# Reshaping a minibinder against a Chitinophagaceae protein

The target was a carboxypeptidase regulatory-like domain-containing protein from Chitinophagaceae, possibly just one domain of it: MKIDAMKIFISLAMMACLAMGCTKEDAAEESSTCSGSAGFTNIENKITVTQGIYGTISFTEGNCMPGPGPRDCRTCPVSRTVKIYRYTTNNNAIRANNYVANFYERFTTELVAETKSDANGFYQLTLPAGNYTMVVVENGLLYAAFGDGQGGIQPITVATGKAEVNFGITYKAAF

The starting design was a helical minibinder of 77 residues: SLLDYSEYLEEEFERFLENLLKQAGIPEETQKKAEEEYKKAVEEIKKSDKSEEEIEEDIYEAKRKIYKKYIKPYVLQ

Folding the sequences together gives this model.
């Protein structure tokens, strides 16, 4: 019976999680059931940064305007490389394609910090107070979702202390 | 479910809007204006004599109008 095998597998998965593979299978099996902002609130026990940022990297796809209309939208936490640059504008960014403004081959500004989000999308970084550009690596390119309307790319402001900064990958989502 | 589905959907959109406005770095004054404009539109729509389905469609369109007016100018594309 599938249900009996799944119950047994869950018990054995505690033992097998030391083998570095069971959480990936669970995430893959339930990828169609990921939901909105669930990953953004499950990070408090992991936070160790005292100066800088922490949060969740997520991937959203489908028809995603919240409401009673058609809903073929899902948001899942993802593991991605996170890169923090000094505040970067269009003048300091080389686009991967002249017709899109959310994928870049490189920036000419300083790369300040780099990390990778875990399987639950969690990341954290020590950063001095200042103004930065936050991107993730997607398909071998630098990805950003938002600007500031003045040519700035994915701007973040880091104050004294720690702050939650979540990042959504949304190029496959419609709103 | 354990939660009122209609209440859940309304709260979900409010969180969606707040998160996107904050992530886009939109000034707080504009964020409050967007939220206030949405709430007023929904209140007006709910007072109409339209059917429940027509009200849901109007609310969905109101959400799209708020997104296009306040968020989309900051979305990189």
């Amino acid at each position: 019976m599938k249900i009996d095998a799944m119950k047994i597998f869950i018990s054995l998965a505690m033992m097998a999680c030391l083998a570095m593979g069971c959480t990936k299978e669970d995430a893959a099996e339930e990828s169609s059931t990921c939901s909105g902002s669930a990953g953004f609130t499950n990070i408090e026990n992991k936070i160790t940064v005292t100066q800088g940022i922490y949060g969740t990297i997520s991937f959203t796809e489908g028809n995603c305007m919240p409401g009673p209309g058609p809903r073929d939208c899902r948001t899942c936490p993802v593991s991605r490389t996170v890169k923090i640059y000094r505040y970067t504008t269009n003048n300091n960014a080389i686009r991967a394609n002249n017709y899109v403004a959310n994928f870049y081959e490189r920036f000419t500004t300083e790369l300040v910090a780099e990390t990778k989000s875990d399987a639950n999308g969690f990341y954290q970084l020590t950063l001095p107070a200042g103004n930065y550009t936050m991107v993730v690596v997607e398909n071998g390119l630098l990805y950003a979702a938002f600007g500031d309307g003045q040519g700035g790319i994915q701007p973040i402001t880091v104050a004294t202390g720690k702050a939650e900064v979540n990042f959504g990958i949304t190029y496959k989502a419609a709103f | 479910s354990l939660l009122d589905y209609s209440e859940y959907l309304e709260e979900e959109f409010e969180r969606f809007l707040e998160n996107l406005l904050k992530q886009a770095g939109i000034p707080e004054e504009t964020q409050k204006k967007a939220e206030e404009e949405y709430k007023k539109a929904v209140e007006e729509i709910k007072k109409s004599d339209k059917s429940e389905e027509e009200i849901e469609e109007d609310i969905y369109e109101a959400k799209r109008k708020i997104y296009k007016k306040y968020i989309k100018p900051y979305v990189l594309q």

Let's look at the site. On one side, the binder's helices 1 and 3 lay against the target's M65–P68 loop and F175. On the other, the end of helix 1 met target F146, while the binder's tail ran along target A144–D148, A101 and N102. Every structure and outcome here was computed, and none rests on a binding measurement.

Each trial was built on the best design so far and compared with it. Changes always refer to binder residues.

## E11→P + F16→H + Y60→H

In helix 1, E11 had no steady contact and F16 lay against target P66 and F175. Y60, in helix 3, touched target M65.

The modelled interaction got stronger, and these changes were carried forward. The binder shifted, with H16 meeting target F146 and F175, H60 covering P66–P68, and P11 grazing G36. The unchanged binder E12 gained a hydrogen bond to target S35. The new placement may have mattered more than any one side chain.

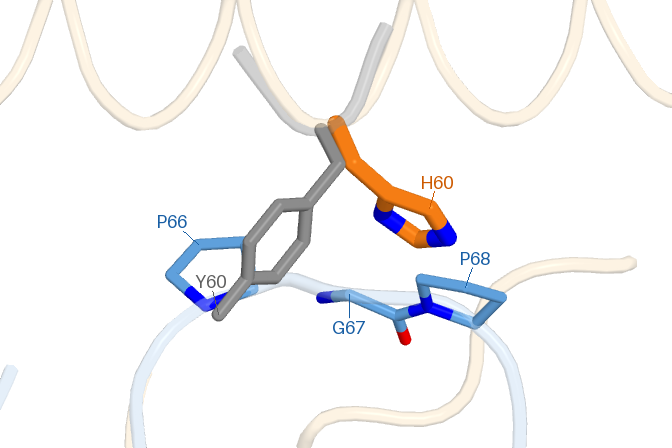
Y60→H beside target P66, G67 and P68, with the old binder laid onto the new pose, the old side chain gray, the new orange and the target's residues blue. Throughout, dashed lines are the polar contacts of just the one model drawn; only those that persist from model to model count as bonds in the text.

## E10→N + Q23→N + Y38→W

E10, just before helix 1, touched target P66 and hydrogen-bonded to the G67 backbone. Q23, in helix 1, touched target F146 and V165 and hydrogen-bonded to Q154 and the N166 backbone. Y38, in helix 2, had no steady contact.

This combination was predicted to be severely damaging. In a shifted pose, N10 only brushed target C64 and M65, N23 retained just F146, and W38 found no partner. The lost hydrogen bonds may have contributed.

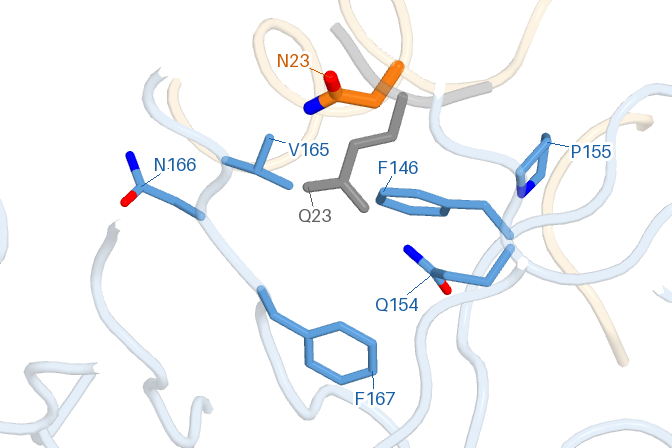
Q23→N among target F146, Q154, V165 and N166.

## E10→N + K63→I

Here the same change to E10, with its hold on target P66 and G67, was paired with one to K63, which leaned on P66 from helix 3.

The modelled interaction became much stronger, and both changes stayed. The pose shifted, N10 hydrogen-bonded to the target's C64 backbone, and I63 rested on P66. Isoleucine plausibly suited that nonpolar ring better than charged lysine. Notice how differently N10 fared in different company.

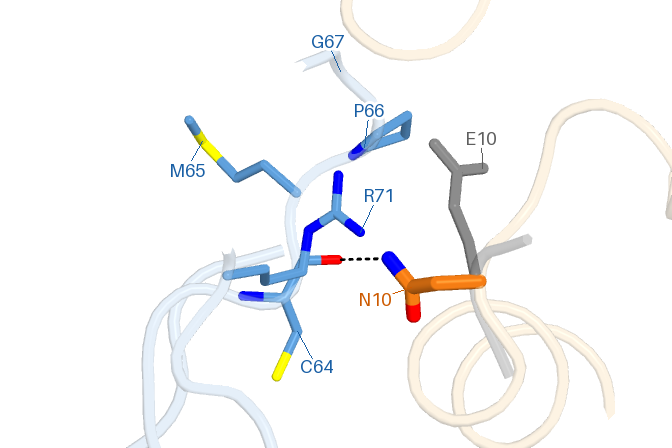
E10→N beside target C64–G67 and R71.

## R15→L + L20→V + Q23→N

Along helix 1, R15 touched target F40 and L20 touched F146. Q23 met target V165 and hydrogen-bonded to the N166 backbone.

The set was predicted to be advantageous and became the best design so far. L15 and V20 kept their aromatic partners, N23 preserved the hydrogen bond while meeting target F146, and binder V75 regained contact with F146. Compact side chains may have fitted these rings more closely, though no change was isolated.

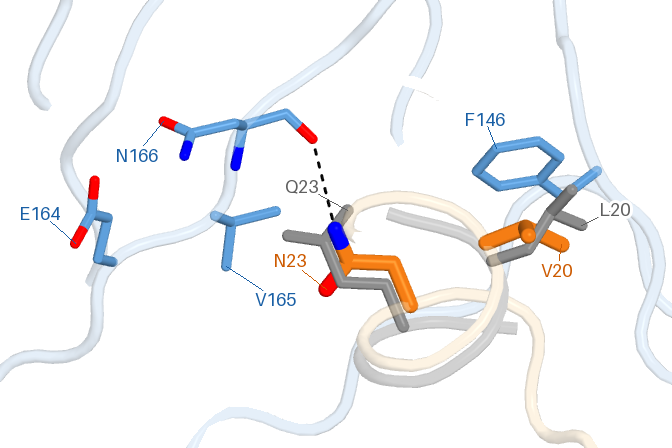
Q23→N and L20→V near target F146 and E164–N166.

## N19→Y + Q77→R

N19, in helix 1, lay against target F146 and N166. The terminal Q77 made a backbone hydrogen bond with target A101.

The modelled interaction weakened sharply. Yet R77 kept its bond, and Y19 added hydrogen bonds to the target's N166–G168 backbone. Elsewhere, binder N10 and E12 both let go of target C64. Perhaps accommodating tyrosine disturbed the start of the helix.

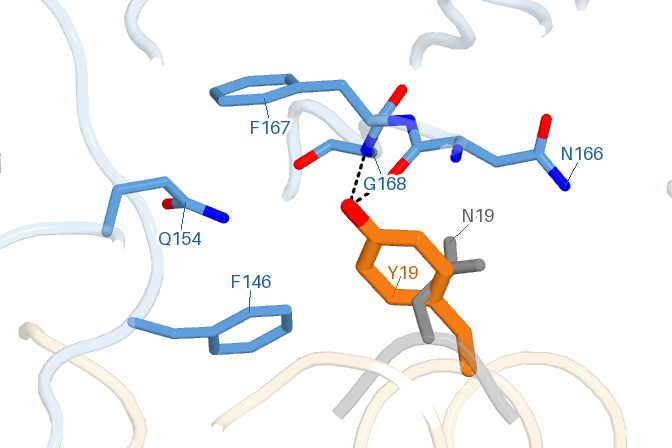
N19→Y against target F146 and N166–G168.

## E12→I + V20→M

E12, in helix 1, hydrogen-bonded to target S35 and nestled among T60, C64 and C73–T75. V20 sat on target F146.

These changes were predicted to be highly damaging, and no reliable pose emerged. An isoleucine side chain cannot hydrogen-bond to serine, which offers one explanation, but the longer methionine may also have interfered.

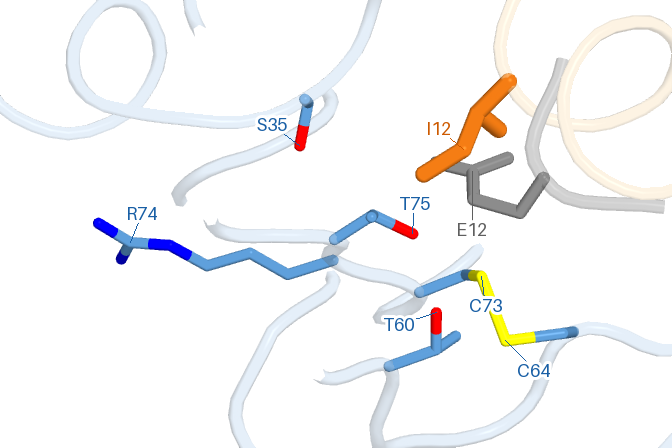
E12→I among target S35, T60, C64 and C73–T75.

## K22→I + Y74→R

K22, in helix 1, scarcely reached target E164. Y74, ending helix 3, touched target D148 and G149 and made a backbone hydrogen bond with G147.

The result was a much weaker modelled interaction. I22 had no steady contact. R74 kept the bond and target D148 but lost G149, and binder H16 and N19 left target F146. Placing a positive charge beside aspartate produced no salt bridge, and the tyrosine ring may have supported the nearby packing.

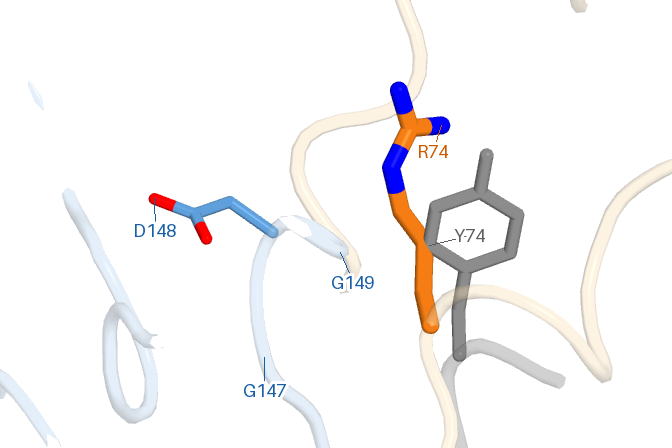
Y74→R beside target G147, D148 and G149.

## F13→Y + K22→A

F13, in helix 1, lay against target P66 and F175, while K22 had only its faint contact with E164.

The pair was predicted to be tolerated, with no clear gain, and was not carried forward. Y13 kept both partners, presumably because the ring survived, and A22 made no steady contact. Binder E12 lost target C64 but gained a salt bridge with R71.

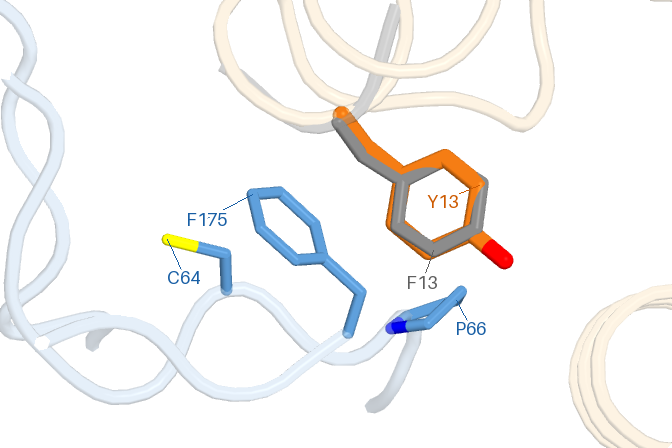
F13→Y near target C64, P66 and F175.

## N10→E + N23→Q + E61→K

N10 and N23 hydrogen-bonded to the target backbone at C64 and N166, respectively, and N23 also touched F146. E61, in helix 3, had no steady partner.

The modelled interaction got far weaker. The binder moved, leaving E10 and K61 without steady contacts and Q23 only skimming the surface. Hydrogen bonds to target S35 and A101 also disappeared. The shorter asparagines had probably suited the established pose better.

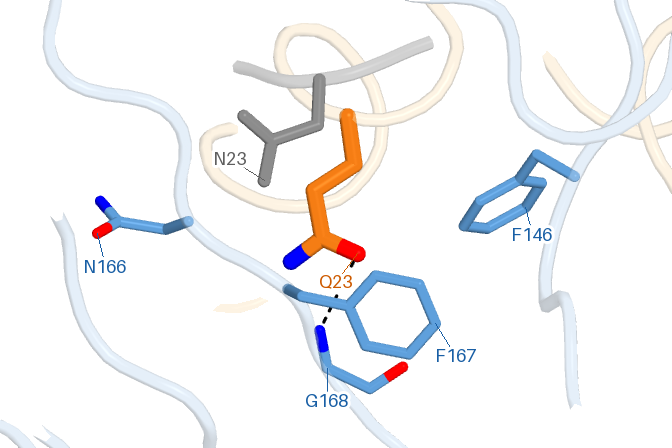
N23→Q near target F146 and N166–G168, with the old binder laid onto the new pose.

## K22→Y + L76→E

K22 was peripheral, just brushing target E164. L76, in the tail, was tucked among target A101, N102 and A144–G147, with a backbone hydrogen bond to A145.

The prediction was of severe damage, with no dependable pose. Putting a carboxylate into largely nonpolar surroundings was the likelier cause, although tyrosine's part could not be separated.

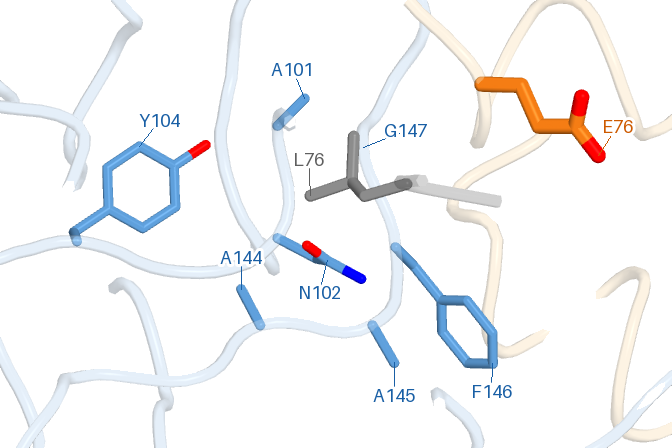
L76→E among target A101, N102 and A144–G147, with the variant laid onto the earlier design's pose.

## L15→S + H60→W

L15 rested on target F40, and H60 on target P66 and G67.

Together, the changes made the modelled interaction much weaker. W60 extended to target P68, but S15 lost F40 and binder H16 lost target F146. Serine was probably too small and polar to cover the ring, and tryptophan's bulk may have added strain.

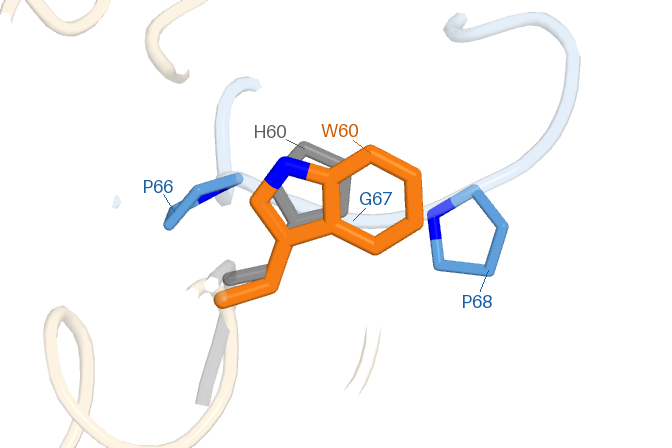
H60→W against target P66, G67 and P68.

## L9→V + A24→G + E57→D

L9, before helix 1, grazed target P66, and E57, in helix 3, grazed P68. A24, just after helix 1, touched target F146.

The modelled interaction was essentially unchanged, so the best design so far stood. V9 settled onto target P66 and D57 stayed marginal, while G24 loosened from F146 and binder N23 lost its hydrogen bond. Gains and losses may have cancelled.

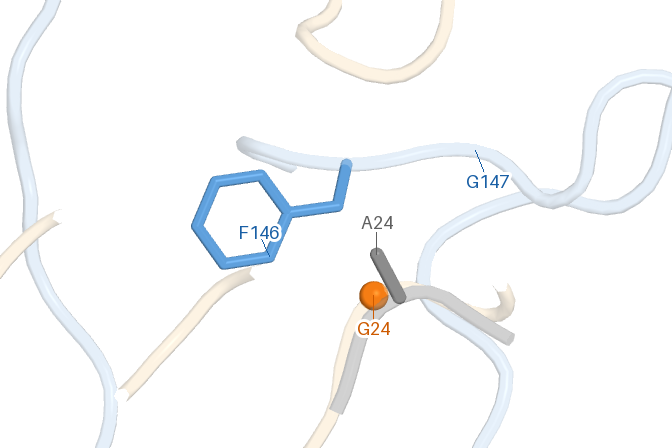
A24→G beside target F146 and G147.

## E12→N + Y67→F

Back to E12, with its bond to target S35 and packing around C73–T75. Y67, in helix 3, touched target F175.

This pair was predicted to be damaging. N12 hydrogen-bonded to target G36 and T75 instead of S35, F67 had no steady contact, and binder N10 lost its bond to target C64. The new bonds apparently did not replace what the longer glutamate and the tyrosine had supplied.

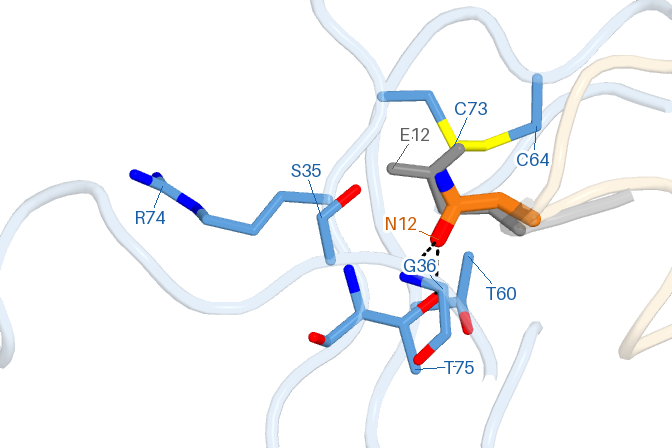
E12→N among target S35, G36, C64 and C73–T75.

## P11→E + V20→Q + K22→Q

In helix 1, P11 and K22 lightly touched target G36 and E164, respectively, and V20 lay on F146.

The modelled interaction got weaker. E11 remained marginal, Q20 kept target F146, and Q22 hydrogen-bonded to the backbone of E164 and N166. However, binder N19 and N23 both lost target F146, suggesting that packing around this ring outweighed the added bonds.

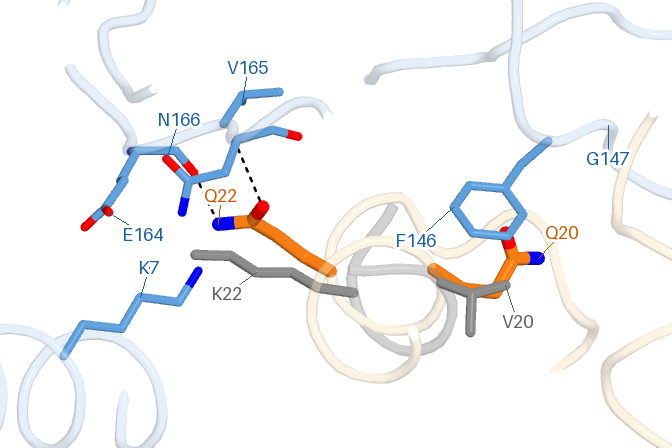
K22→Q and V20→Q near target F146 and E164–N166.

## F13→L + L15→F + N19→M

Also in helix 1, F13 contacted target P66 and F175, L15 contacted F40, and N19 contacted F146 and N166.

A large weakening of the modelled interaction followed. The pose shifted: L13 moved to target C64, F15 spread over G36, S37, F40 and T75, and M19 barely reached S58. Redistributing bulk along the helix may have pulled it away from its former supports.

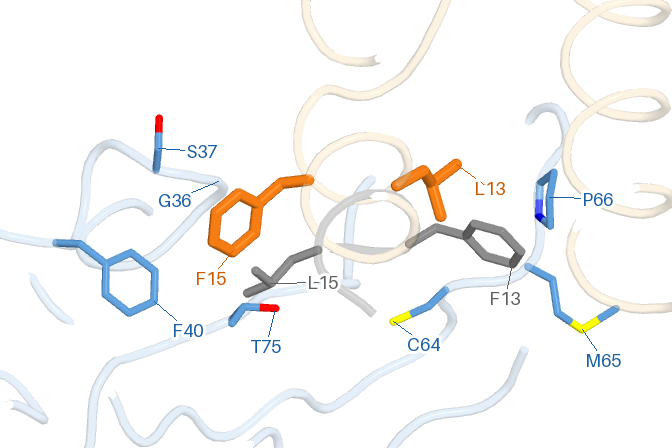
F13→L and L15→F near target G36, F40, C64, P66 and T75.

## N10→A + P11→Q + A24→K

N10 hydrogen-bonded to the target's C64 backbone, P11 brushed G36, and A24 sat against F146.

These changes were predicted to be very damaging, and the binder could not be placed with confidence. Alanine removed the hydrogen-bonding amide, glutamine freed the backbone, and lysine may have crowded target F146. Any of these could have contributed.

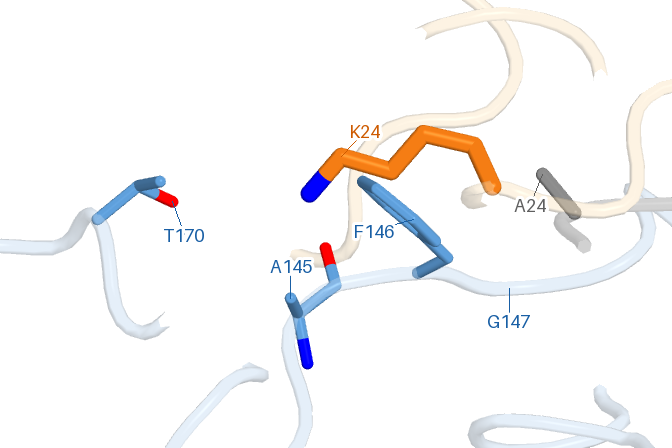
A24→K near target A145–G147 and T170, with the variant laid onto the earlier design's pose.

## F13→G + L15→F + Y67→L

F13 and Y67 shared target F175, with F13 also touching P66. L15 covered target F40.

The modelled interaction was far weaker, and the pose was uncertain. The design had probably suffered from losing both rings beside target F175, and glycine may also have destabilized helix 1.

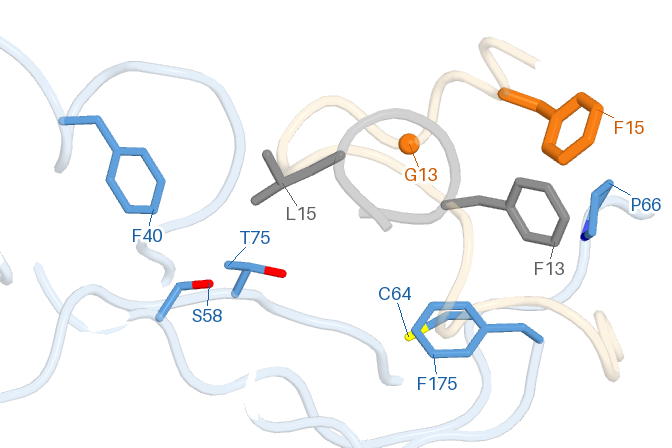
F13→G and L15→F near target F40, C64, P66 and F175, with the variant laid onto the earlier design's pose.

## E12→Y + N23→I

E12 held target S35 and the C73–T75 strand, while N23 touched F146 and hydrogen-bonded to the N166 backbone.

Heavy damage was predicted, with no trustworthy pose. Tyrosine may have been too bulky for glutamate's niche, and isoleucine could not supply asparagine's hydrogen bond.

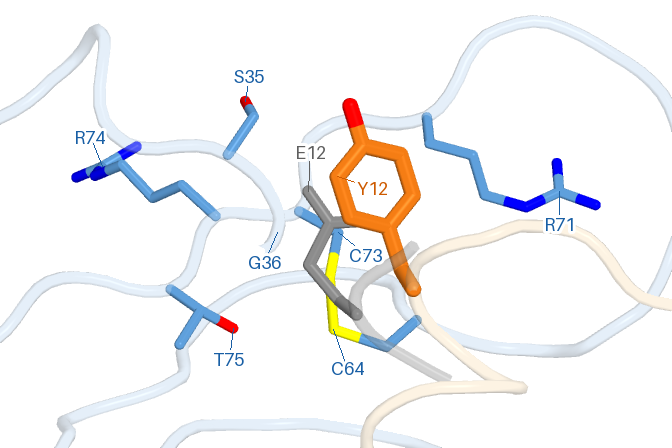
E12→Y among target S35, C64, R71 and C73–T75.

## What this target wants

The best design overall came from the fourth trial and carried E10→N + E11→P + R15→L + F16→H + L20→V + Q23→N + Y60→H + K63→I. Its modelled interaction was much stronger than the starting design's, and its interface was predicted with confidence.

The final sequence was: SLLDYSEYLNPEFELHLENVLKNAGIPEETQKKAEEEYKKAVEEIKKSDKSEEEIEEDIHEAIRKIYKKYIKPYVLQ

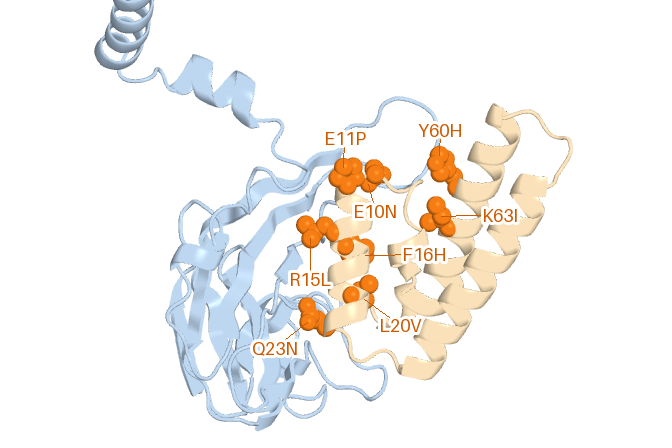
The whole final complex, with the target pale blue, the binder pale orange and side chains that differ from the start as orange spheres.

Because changes came in groups, the lessons for single positions are inferences. The predictions favored polar anchors along helix 1: binder N10 and N23 for the target backbone at C64 and N166, and E12 for target S35 and the C73–T75 strand.

They also favored close packing on the target's rings. Target F40 took leucine at binder position 15, and P66 and F175 took phenylalanine or tyrosine at 13. Binder H60, I63 and R64 surrounded target P66, while binder H16 and Y67 met target F175. Around target F146, the preferred binder residues were the modestly sized H16, N19, V20, N23 and A24. In the tail, the predictions favored keeping Y74 and the nonpolar L76, along with the backbone bonds to target G147, A145 and A101.

The predictions argued against replacing binder E12, removing the ring at 13, putting charge at 76, or enlarging 19 and 20. Above all, they discouraged adding contacts in one place at the cost of the packing on target F146 or the hold on target C64.